Researcher: The target is an SMI1/KNR4 family protein from Gammaproteobacteria, possibly one domain of it. Its sequence is: MPILYGAGLSDIEIASLEDYFDIKLPVDYKKFLSDYNGFLIKYPDYCNIEYHGVDDDSVAFNALFGYMIENKIFDLKGQNDNFLDEIFFIKNSIIIGVDPGDNFYVLVVCGEFSGVYYWDRTHLHSDDSKQNYFFEEVSECGNLYRVADSFDSFFKIIYGYAKAHNMSFDKGL
The starting binder is a 63-residue helical minibinder: NKILMQYFLRIEAHPDALEEFKEYVKENKIDLEEIKEYAEEAGVSEEVKEKVEDLIKEVKAEQ

Computed backbone of the complex, before any changes:
């Protein structure tokens, strides 16, 4: 019962998403959208992602957004429409998920800096002794930390955590 | 409303965020009807919708 996922997208729906954001999504993220289209760990379960770039040696994970999700809180379009312009200086980016706070996960879809980034919007780590962020904030938007080289490597950590903790998977996001 | 979206996201993740949201609503005198309308428009889960309704009643009772 701890995992809720959405209705997997068709190729046409994925193309519509790419057109809306004027980007080409990497194959591994498209596979996620096709298979799950959203991935929520329901309270009281949680996931910590091992990451040594912050003092706690982990960052928290709550959800990956989906496209055309009825609950707008977990909808890709809605969240990006509201927040993506705060990181305008990072090209080819899309907000793909969230931690339990107001912090996001961002996918850079192509180029030298492609990968998954933790966007510390709440400055949770501003007082850390480690300051290993990859993108420095602009206008106090929050620093961004590179947590994975690809969407697939990122999702494998989360999926592996869910399986190791015997979380059930239910369509219903 | 970005602020309401962020609070509802936190409440969906951790219901403990309800107390922080209640304090925000009281301190900033947020329009209670706006909260109700936004929850409906956003399509939040039934669990969160119920908790938000209870929060609204609590705030009204304290006014």
């Amino acid at each position: 019962m701890p995992i809720l996922y959405g209705a997997g997208l068709s190729d046409i729906e994925i193309a519509s998403l790419e057109d809306y954001f004027d980007i080409k999504l990497p194959v591994d993220y498209k596979k996620f959208l096709s298979d799950y289209n959203g991935f929520l760990i329901k309270y009281p379960d949680y996931c910590n992602i091992e990451y040594h770039g912050v003092d706690d040696d982990s960052v928290a994970f709550n959800a990956l957004f989906g496209y055309m999700i009825e609950n707008k809180i977990f909808d890709l379009k809605g969240q990006n429409d509201n927040f993506l312009d705060e990181i305008f200086f990072i090209k080819n980016s899309i907000i793909i998920g969230v931690d339990p706070g107001d912090n996001f996960y961002v996918l850079v879809v192509c180029g030298e800096f492609s990968g998954v980034y933790y966007w510390d919007r709440t400055h949770l780590h501003s007082d850390d002794s480690k300051q290993n962020y990859f993108f420095e904030e602009v206008s106090e938007c929050g620093n961004l930390y590179r947590v994975a080289d690809s969407f697939d490597s990122f999702f494998k950590i989360i999926y592996g955590y869910a399986k190791a903790h015997n979380m059930s998977f239910d369509k219903g996001l | 409303n970005k602020i309401l979206m962020q609070y509802f996201l936190r409440i969906e993740a951790h219901p403990d965020a309800l107390e922080e949201f209640k304090e925000y609503v009281k301190e900033n005198k947020i329009d209670l009807e706006e909260i109700k309308e936004y929850a409906e428009e956003a399509g939040v889960s039934e669990e969160v919708k119920e908790k938000v309704e209870d929060l609204i009643k609590e705030v009204k009772a304290e006014q």
How does it sit on the target?

Modeller: That is not settled. The starting design has no pose that can be trusted, so no binder residue can be assigned a contact yet. Everything here, structures and effects alike, is computed from modelled interfaces; none of it is measured in an experiment.

Researcher: Start with helix 1 of the binder, then. The first mutation is Phe8→Asn, which swaps a large aromatic side chain for a small polar one. Does Phe8 touch anything beforehand?

Modeller: Nothing that can be named, as the parent has no dependable pose. Predicted binding is reduced, so the starting design remains the parent. Asn8 has no reliable placement either, so the contacts don't explain the drop. Losing a large hydrophobic side chain is a plausible cause, but only an inference.

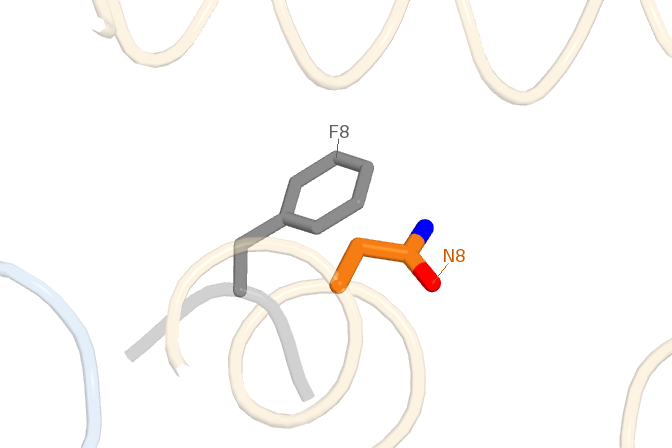
Phe8→Asn, with the old binder laid onto the new pose: the old side chain is gray and the new one orange, and no target residue, which would be blue, is close enough to be drawn. These views use one predicted model apiece and draw its polar contacts as dashes; the text goes by what most predictions agree on, which may be fewer bonds.

Researcher: Near the start of the same helix, the next mutation is Lys2→Gln. It removes a positive charge but keeps a polar side chain. What does Lys2 do in the parent?

Modeller: Its role is unknown, for the same reason as before. The mutant comes out with reduced predicted binding, and the parent is kept. Gln2 gains no trustworthy contact. The lost charge may matter, though no contact here shows it.

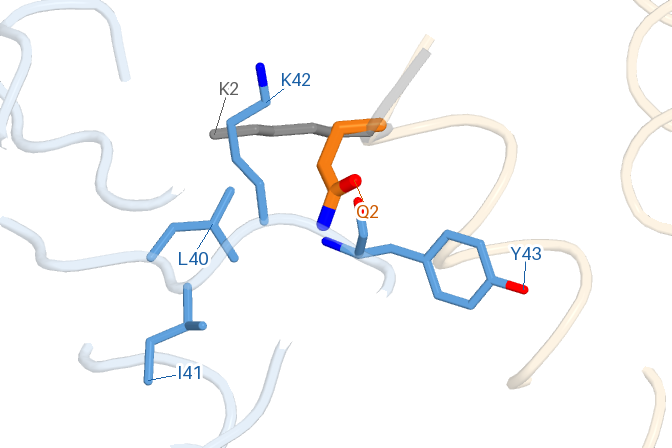
Lys2→Gln, with the old binder laid onto the new pose, near the target's Leu40, Ile41, Lys42 and Tyr43.

Researcher: Now Met5→Phe, also in helix 1. A flexible hydrophobic side chain gives way to a flat aromatic one. Met5 has no assignable contact in the parent, I take it?

Modeller: Correct. Here predicted binding is improved, and the mutant becomes the new parent. A confident pose appears as well: Phe5 lies against the target's Lys72 and Ile73 in a loop, and Gln79, Asn82 and Phe83 in a helix. A broad aromatic ring probably suits this largely hydrophobic patch, where Ile73 and Phe83 are both within reach.

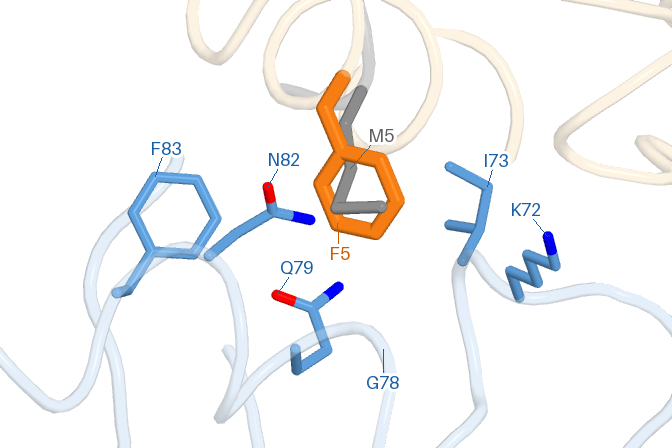
Met5→Phe beside the target's Lys72, Ile73, Gly78, Gln79, Asn82 and Phe83.

Researcher: With Phe5 in place, move to helix 3 and Ala42→Leu. What does Ala42 contribute?

Modeller: Its backbone hydrogen-bonds with the backbone of the target's Lys72, while its small side chain adds no listed contact. With leucine, predicted binding is greatly improved, and this mutant takes over as the parent. The backbone hydrogen bond stays, and the Leu42 side chain now also rests against Lys72. The likely gain is extra hydrophobic surface covering the long carbon chain of that lysine.

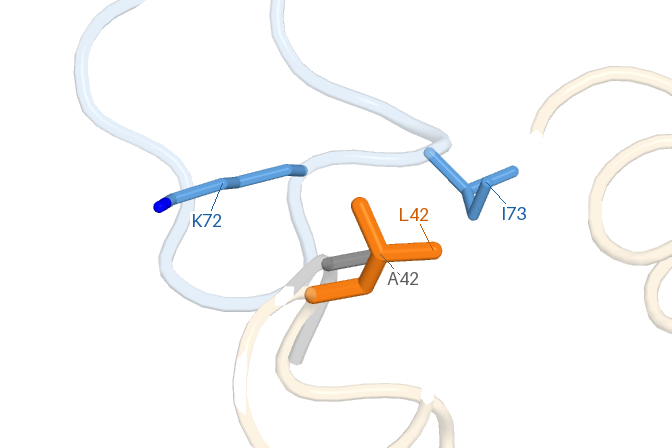
Ala42→Leu beside the target's Lys72 and Ile73.

Researcher: Back to position 5, with Phe5→Tyr. The ring stays but gains a hydroxyl. The old phenylalanine touches Lys72, Ile73, Gln79, Asn82 and Phe83 of the target. Does the hydroxyl find a use?

Modeller: It finds a partner, yet predicted binding is reduced and Phe5 stays in the parent. Tyr5 hydrogen-bonds to the backbone of the target's Lys72 and still contacts Ile73, Gln79, Asn82 and Phe83, but no longer packs against Lys72. Perhaps the added polar group costs more in this mostly hydrophobic spot than its hydrogen bond returns.

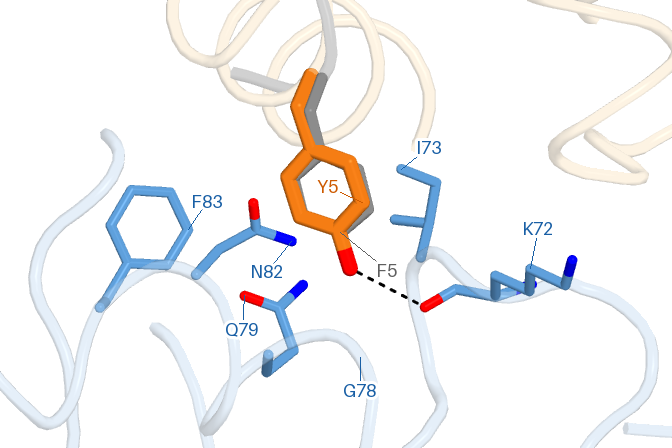
Phe5→Tyr beside the target's Lys72, Ile73, Gly78, Gln79, Asn82 and Phe83.

Researcher: Next is His14→Asn, in the loop after helix 1. His14 leans on the target's Tyr43. Asparagine is smaller and has no ring, but it is still polar.

Modeller: Predicted binding is essentially unchanged, so the parent keeps His14. Asn14 maintains the contact with Tyr43, although Phe5, some distance along the binder, loses its contact with the target's Lys72. A polar side chain of either size seems to serve here.

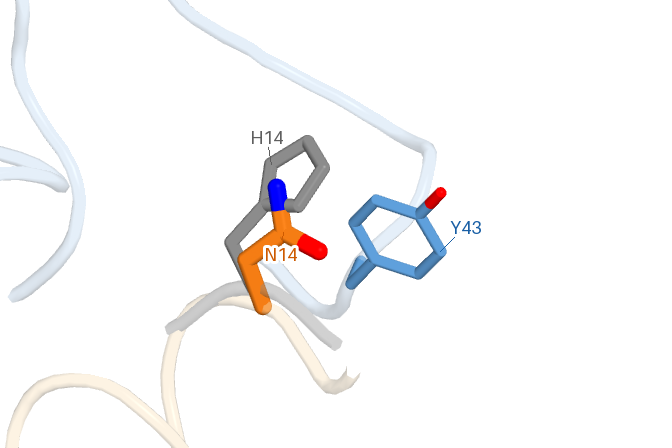
His14→Asn beside the target's Tyr43.

Researcher: Position 9 in helix 1 is next, with Leu9→Val. Leu9 reaches Ile73 in a target loop and Val98 and Phe104 on its strands. Valine is also hydrophobic, but shorter.

Modeller: The mutant matches the parent in predicted binding, and Leu9 stays. Val9 touches only Ile73; the contacts with Val98 and Phe104 are gone, as its shorter side chain would suggest. Why that loss costs nothing is not clear from the contacts.

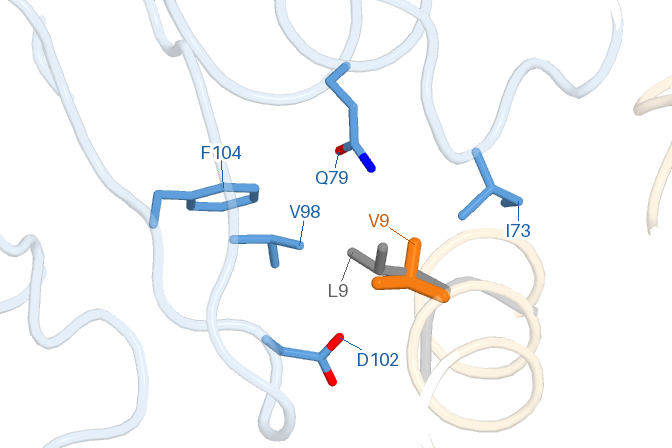
Leu9→Val beside the target's Ile73, Gln79, Val98, Asp102 and Phe104.

Researcher: Position 5 again, this time Phe5→Met. It puts the original methionine back while keeping Leu42. The phenylalanine still has its five target contacts: Lys72, Ile73, Gln79, Asn82 and Phe83.

Modeller: Predicted binding is reduced, so Phe5 is retained. Met5 keeps only the contact with the target's Ile73, and the binder's Leu9 also loses Phe104. The narrower methionine probably covers less of this patch than the aromatic ring does.

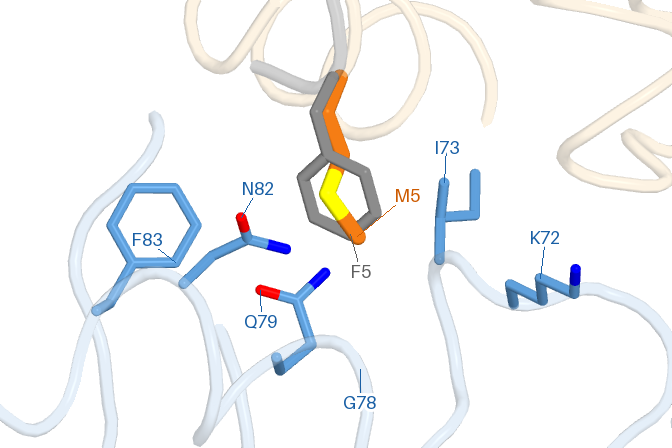
Phe5→Met beside the target's Lys72, Ile73, Gly78, Gln79, Asn82 and Phe83.

Researcher: Then Gly43→Pro, in the loop right after helix 3. Gly43 only grazes the target's Glu70 and Asn71, so there is little side-chain contact to lose.

Modeller: Even so, predicted binding is strongly reduced, and the confident pose disappears. The parent keeps Gly43. Proline is far more rigid than glycine and has no backbone NH to offer, so the likely problem is the shape of the loop. It directly follows Leu42, whose backbone bonds to the target's Lys72.

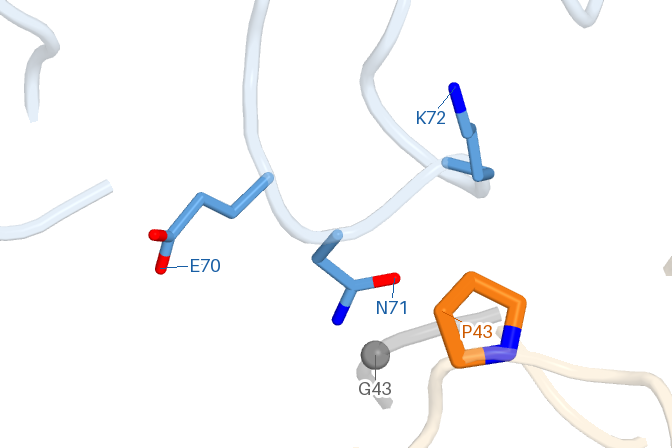
Gly43→Pro beside the target's Glu70, Asn71 and Lys72.

Researcher: On the other side of Leu42, the mutation is Glu41→Gln, at the end of helix 3. Glu41 comes only marginally close to the target's Lys72. Does removing its negative charge matter next to a lysine?

Modeller: Not noticeably: predicted binding is unchanged, and the parent stays as it is. The backbone of Gln41 now hydrogen-bonds to Lys72, while the neighbouring Leu42 loses its side-chain contact with that same residue. One contact gained and one lost may roughly cancel.

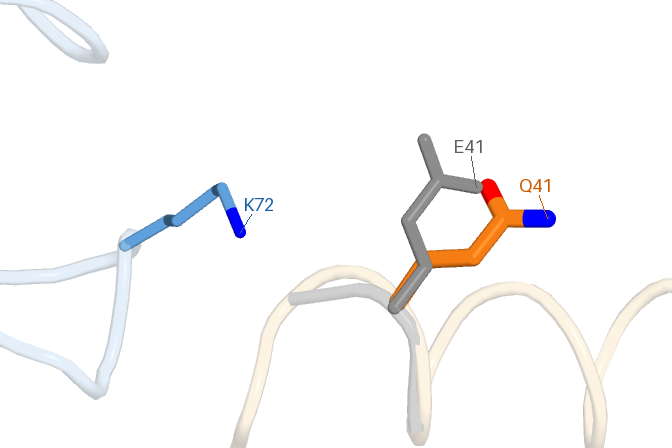
Glu41→Gln beside the target's Lys72.

Researcher: Gln6→Tyr brings us back to helix 1. Gln6 lies against the target's Phe83, and a tyrosine could offer that ring an aromatic partner.

Modeller: The prediction goes the other way, with binding reduced, and Gln6 stays. Tyr6 keeps Phe83 and adds a contact with the target's Asp102, so the contact list does not explain the loss. The bulky ring may simply fit poorly, but that is a guess.

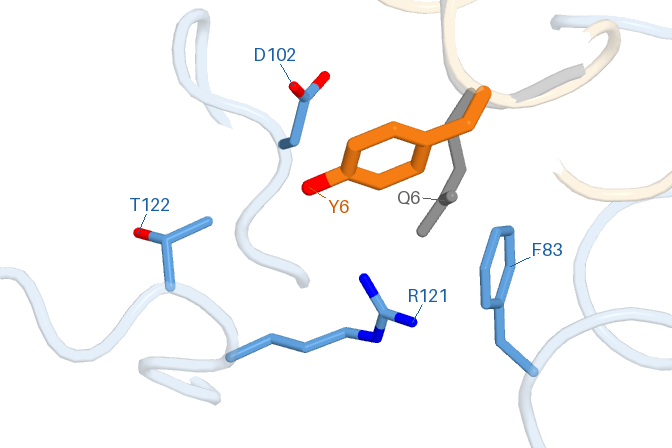
Gln6→Tyr beside the target's Phe83, Asp102, Arg121 and Thr122.

Researcher: Return to position 9 for Leu9→Met. The leucine touches the target's Ile73, Val98 and Phe104. Methionine is still hydrophobic, but longer and more flexible.

Modeller: Predicted binding is improved, and the Met9 mutant is the new parent. Met9 keeps Ile73 and Phe104, gives up Val98, and picks up Gln79, Phe83 and Asp102. Elsewhere, the binder's Gln6 gains a hydrogen bond to the target's Arg121. The longer side chain probably helps by reaching more of the surface between the target's helix and strands.

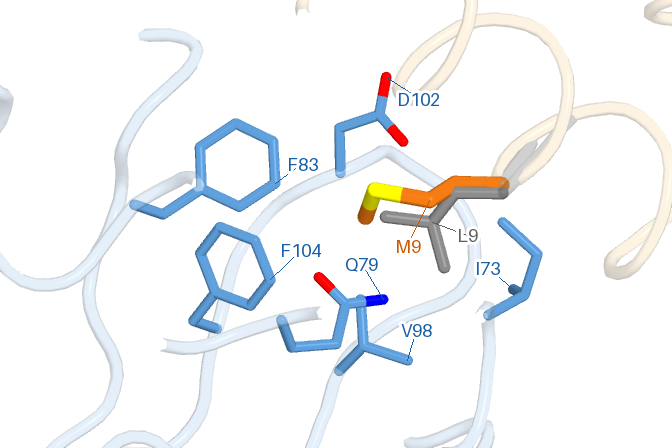
Leu9→Met beside the target's Ile73, Gln79, Phe83, Val98, Asp102 and Phe104.

Researcher: With Met9 in the parent, consider Leu42→Ala, which restores the original residue in helix 3. Leu42 has both its backbone hydrogen bond with the target's Lys72 and its side-chain contact there.

Modeller: In this parent, predicted binding is unchanged, and Leu42 is kept. Ala42 retains the backbone hydrogen bond and loses only the side-chain contact. Set against the large gain from the opposite mutation earlier, this suggests that leucine's value depends on the rest of the binder. The contacts don't show why.

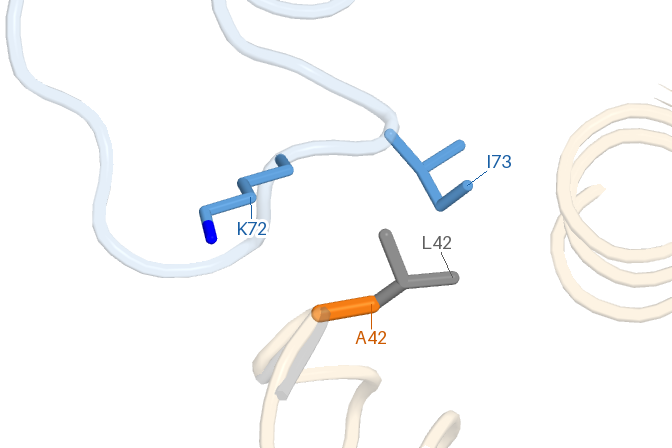
Leu42→Ala beside the target's Lys72 and Ile73.

Researcher: What about Glu12→Gln, towards the end of helix 1? Glu12 hydrogen-bonds to the target's Asn71 and also lies against Ile73 and Phe74. Glutamine is almost the same size, without the charge.

Modeller: Predicted binding is reduced, so Glu12 remains in the parent. Gln12 still contacts Ile73 and Phe74, but the hydrogen bond to Asn71 is absent. That lost bond is the likeliest reason, since the other contacts survive.

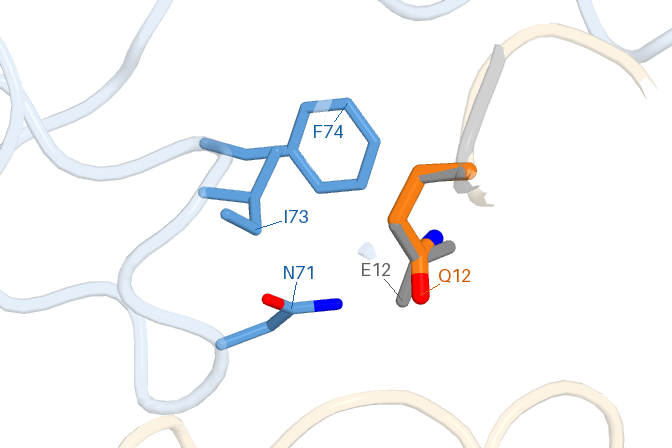
Glu12→Gln beside the target's Asn71, Ile73 and Phe74.

Researcher: Now Gln6→Met. In the current parent, Gln6 contacts the target's Phe83 and hydrogen-bonds to Arg121. Methionine cannot be expected to replace that bond.

Modeller: It doesn't, yet predicted binding is unchanged; the parent keeps Gln6. Met6 still packs against Phe83. Its hydrophobic side chain may make up there for the missing hydrogen bond, which at least does not look essential.

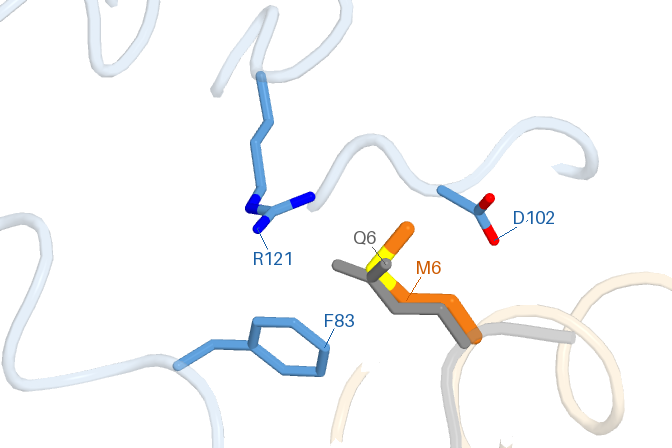
Gln6→Met beside the target's Phe83, Asp102 and Arg121.

Researcher: Position 14 comes up again with His14→Val. The histidine contacts the target's Tyr43. Valine is compact and hydrophobic, where the earlier asparagine was polar.

Modeller: Predicted binding is strongly reduced, and no confident pose survives, so His14 stays. Without a pose, Val14 has no contacts to interpret. Since asparagine is tolerated and valine is not, a polar side chain is probably what this loop position needs.

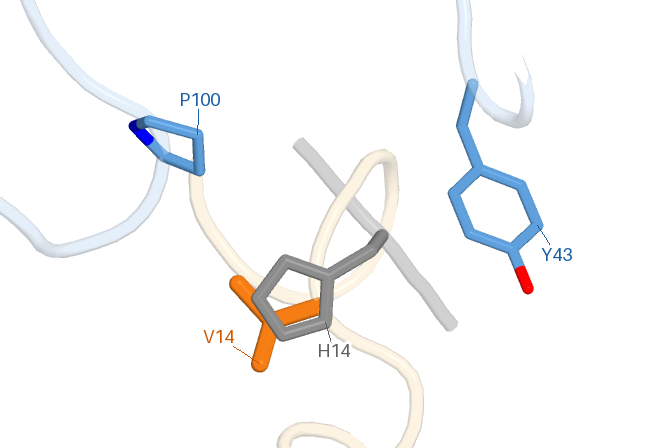
His14→Val, laid onto the earlier design's pose, beside the target's Tyr43 and Pro100.

Researcher: Phe8→Tyr revisits position 8, now that the pose is defined. Phe8 rests on the target's Ile73, and tyrosine adds a hydroxyl to the same ring.

Modeller: Predicted binding holds level, and the parent keeps Phe8. Tyr8 makes the same contact with Ile73. The aromatic ring is likely what counts, with the hydroxyl neither helping nor hurting.

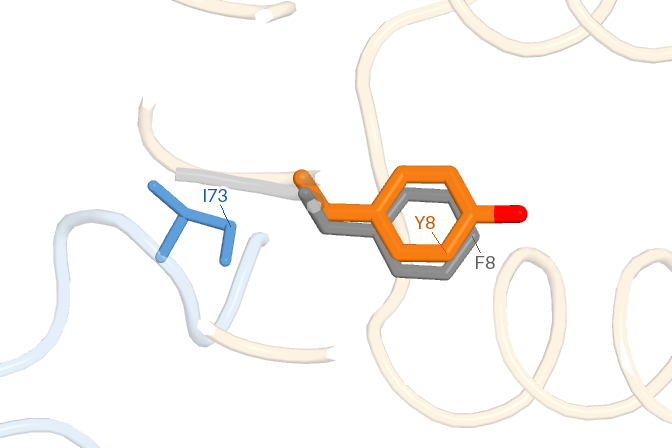
Phe8→Tyr beside the target's Ile73.

Researcher: Lys2→Tyr is next, and this time Lys2 has visible work. It forms a salt bridge with the target's Glu86, hydrogen-bonds to the backbone of Asn82 and packs against Phe83. It also sits near Arg121, which carries the same charge. Could an aromatic side chain do better?

Modeller: Not according to the prediction: binding is strongly reduced and the confident pose is lost. Lys2 stays in the parent. Tyr2 has no assignable contacts. It cannot form the salt bridge with Glu86, which is the probable weakness.

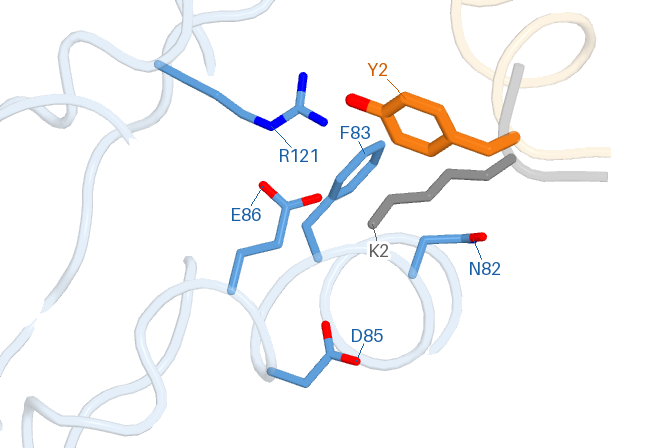
Lys2→Tyr, laid onto the earlier design's pose, beside the target's Asn82, Phe83, Asp85, Glu86 and Arg121.

Researcher: And Lys2→Glu, which reverses the charge? The lysine's contacts are the same as before: Glu86, Asn82 and Phe83, with Arg121 nearby. A glutamate might suit that arginine.

Modeller: Any such benefit fails to show. Predicted binding is strongly reduced, the pose is again lost, and the parent stands. A negative side chain would face repulsion from the target's Glu86, so the position probably needs a positive charge.

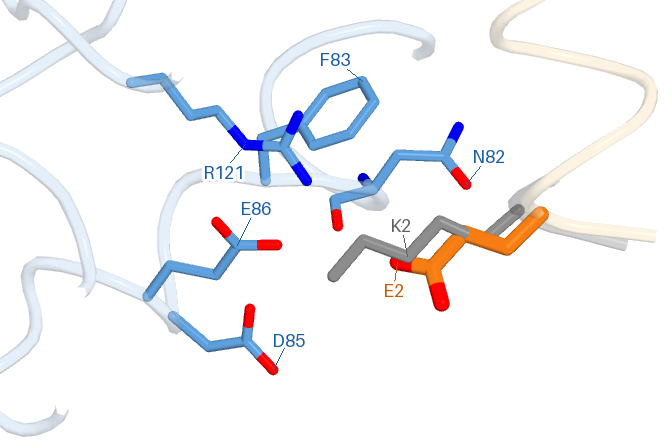
Lys2→Glu, laid onto the earlier design's pose, beside the target's Asn82, Phe83, Asp85, Glu86 and Arg121.

Researcher: So which design is best overall?

Modeller: The current parent, which is the starting design with Met5→Phe, Ala42→Leu and Leu9→Met. Its predicted binding is greatly improved over the start, and its modelled pose is confident. Its sequence is: NKILFQYFMRIEAHPDALEEFKEYVKENKIDLEEIKEYAEELGVSEEVKEKVEDLIKEVKAEQ

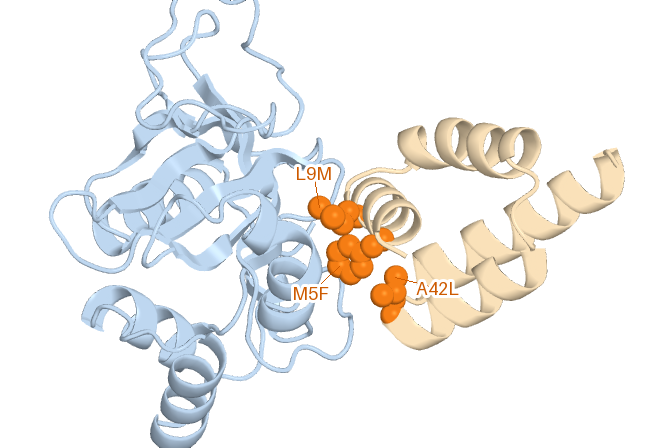
The whole final complex, with the target in pale blue, the binder in pale orange, and the side chains that differ from the start as orange spheres.

Researcher: What does this target want from a binder?

Modeller: The predictions favor a helix whose hydrophobic side chains cover the target's Ile73 and Phe83, with charged and polar groups around them. Position 5 favors phenylalanine over both methionine and tyrosine. Position 9 favors a long, flexible methionine, while leucine and valine score alike below it. Position 8 accepts phenylalanine or tyrosine, so an aromatic ring is the safe choice.

Around that core, Lys2 should stay positive to pair with the target's Glu86; glutamine, tyrosine and glutamate all do worse. Glu12 is worth keeping for its hydrogen bond to Asn71. Position 14 favors a polar side chain against Tyr43, histidine or asparagine, and not valine. Position 6 takes glutamine or methionine, but not tyrosine.

Near the target's Lys72, the backbone of helix 3 matters, and proline at position 43 is to be avoided. Position 41 accepts glutamate or glutamine. Leu42 is a less certain lesson: it helps greatly in one parent, yet alanine does as well once Met9 is present. Arg10 also forms a salt bridge with the target's Asp102 in the final model, but no mutation tests it, so its importance remains open.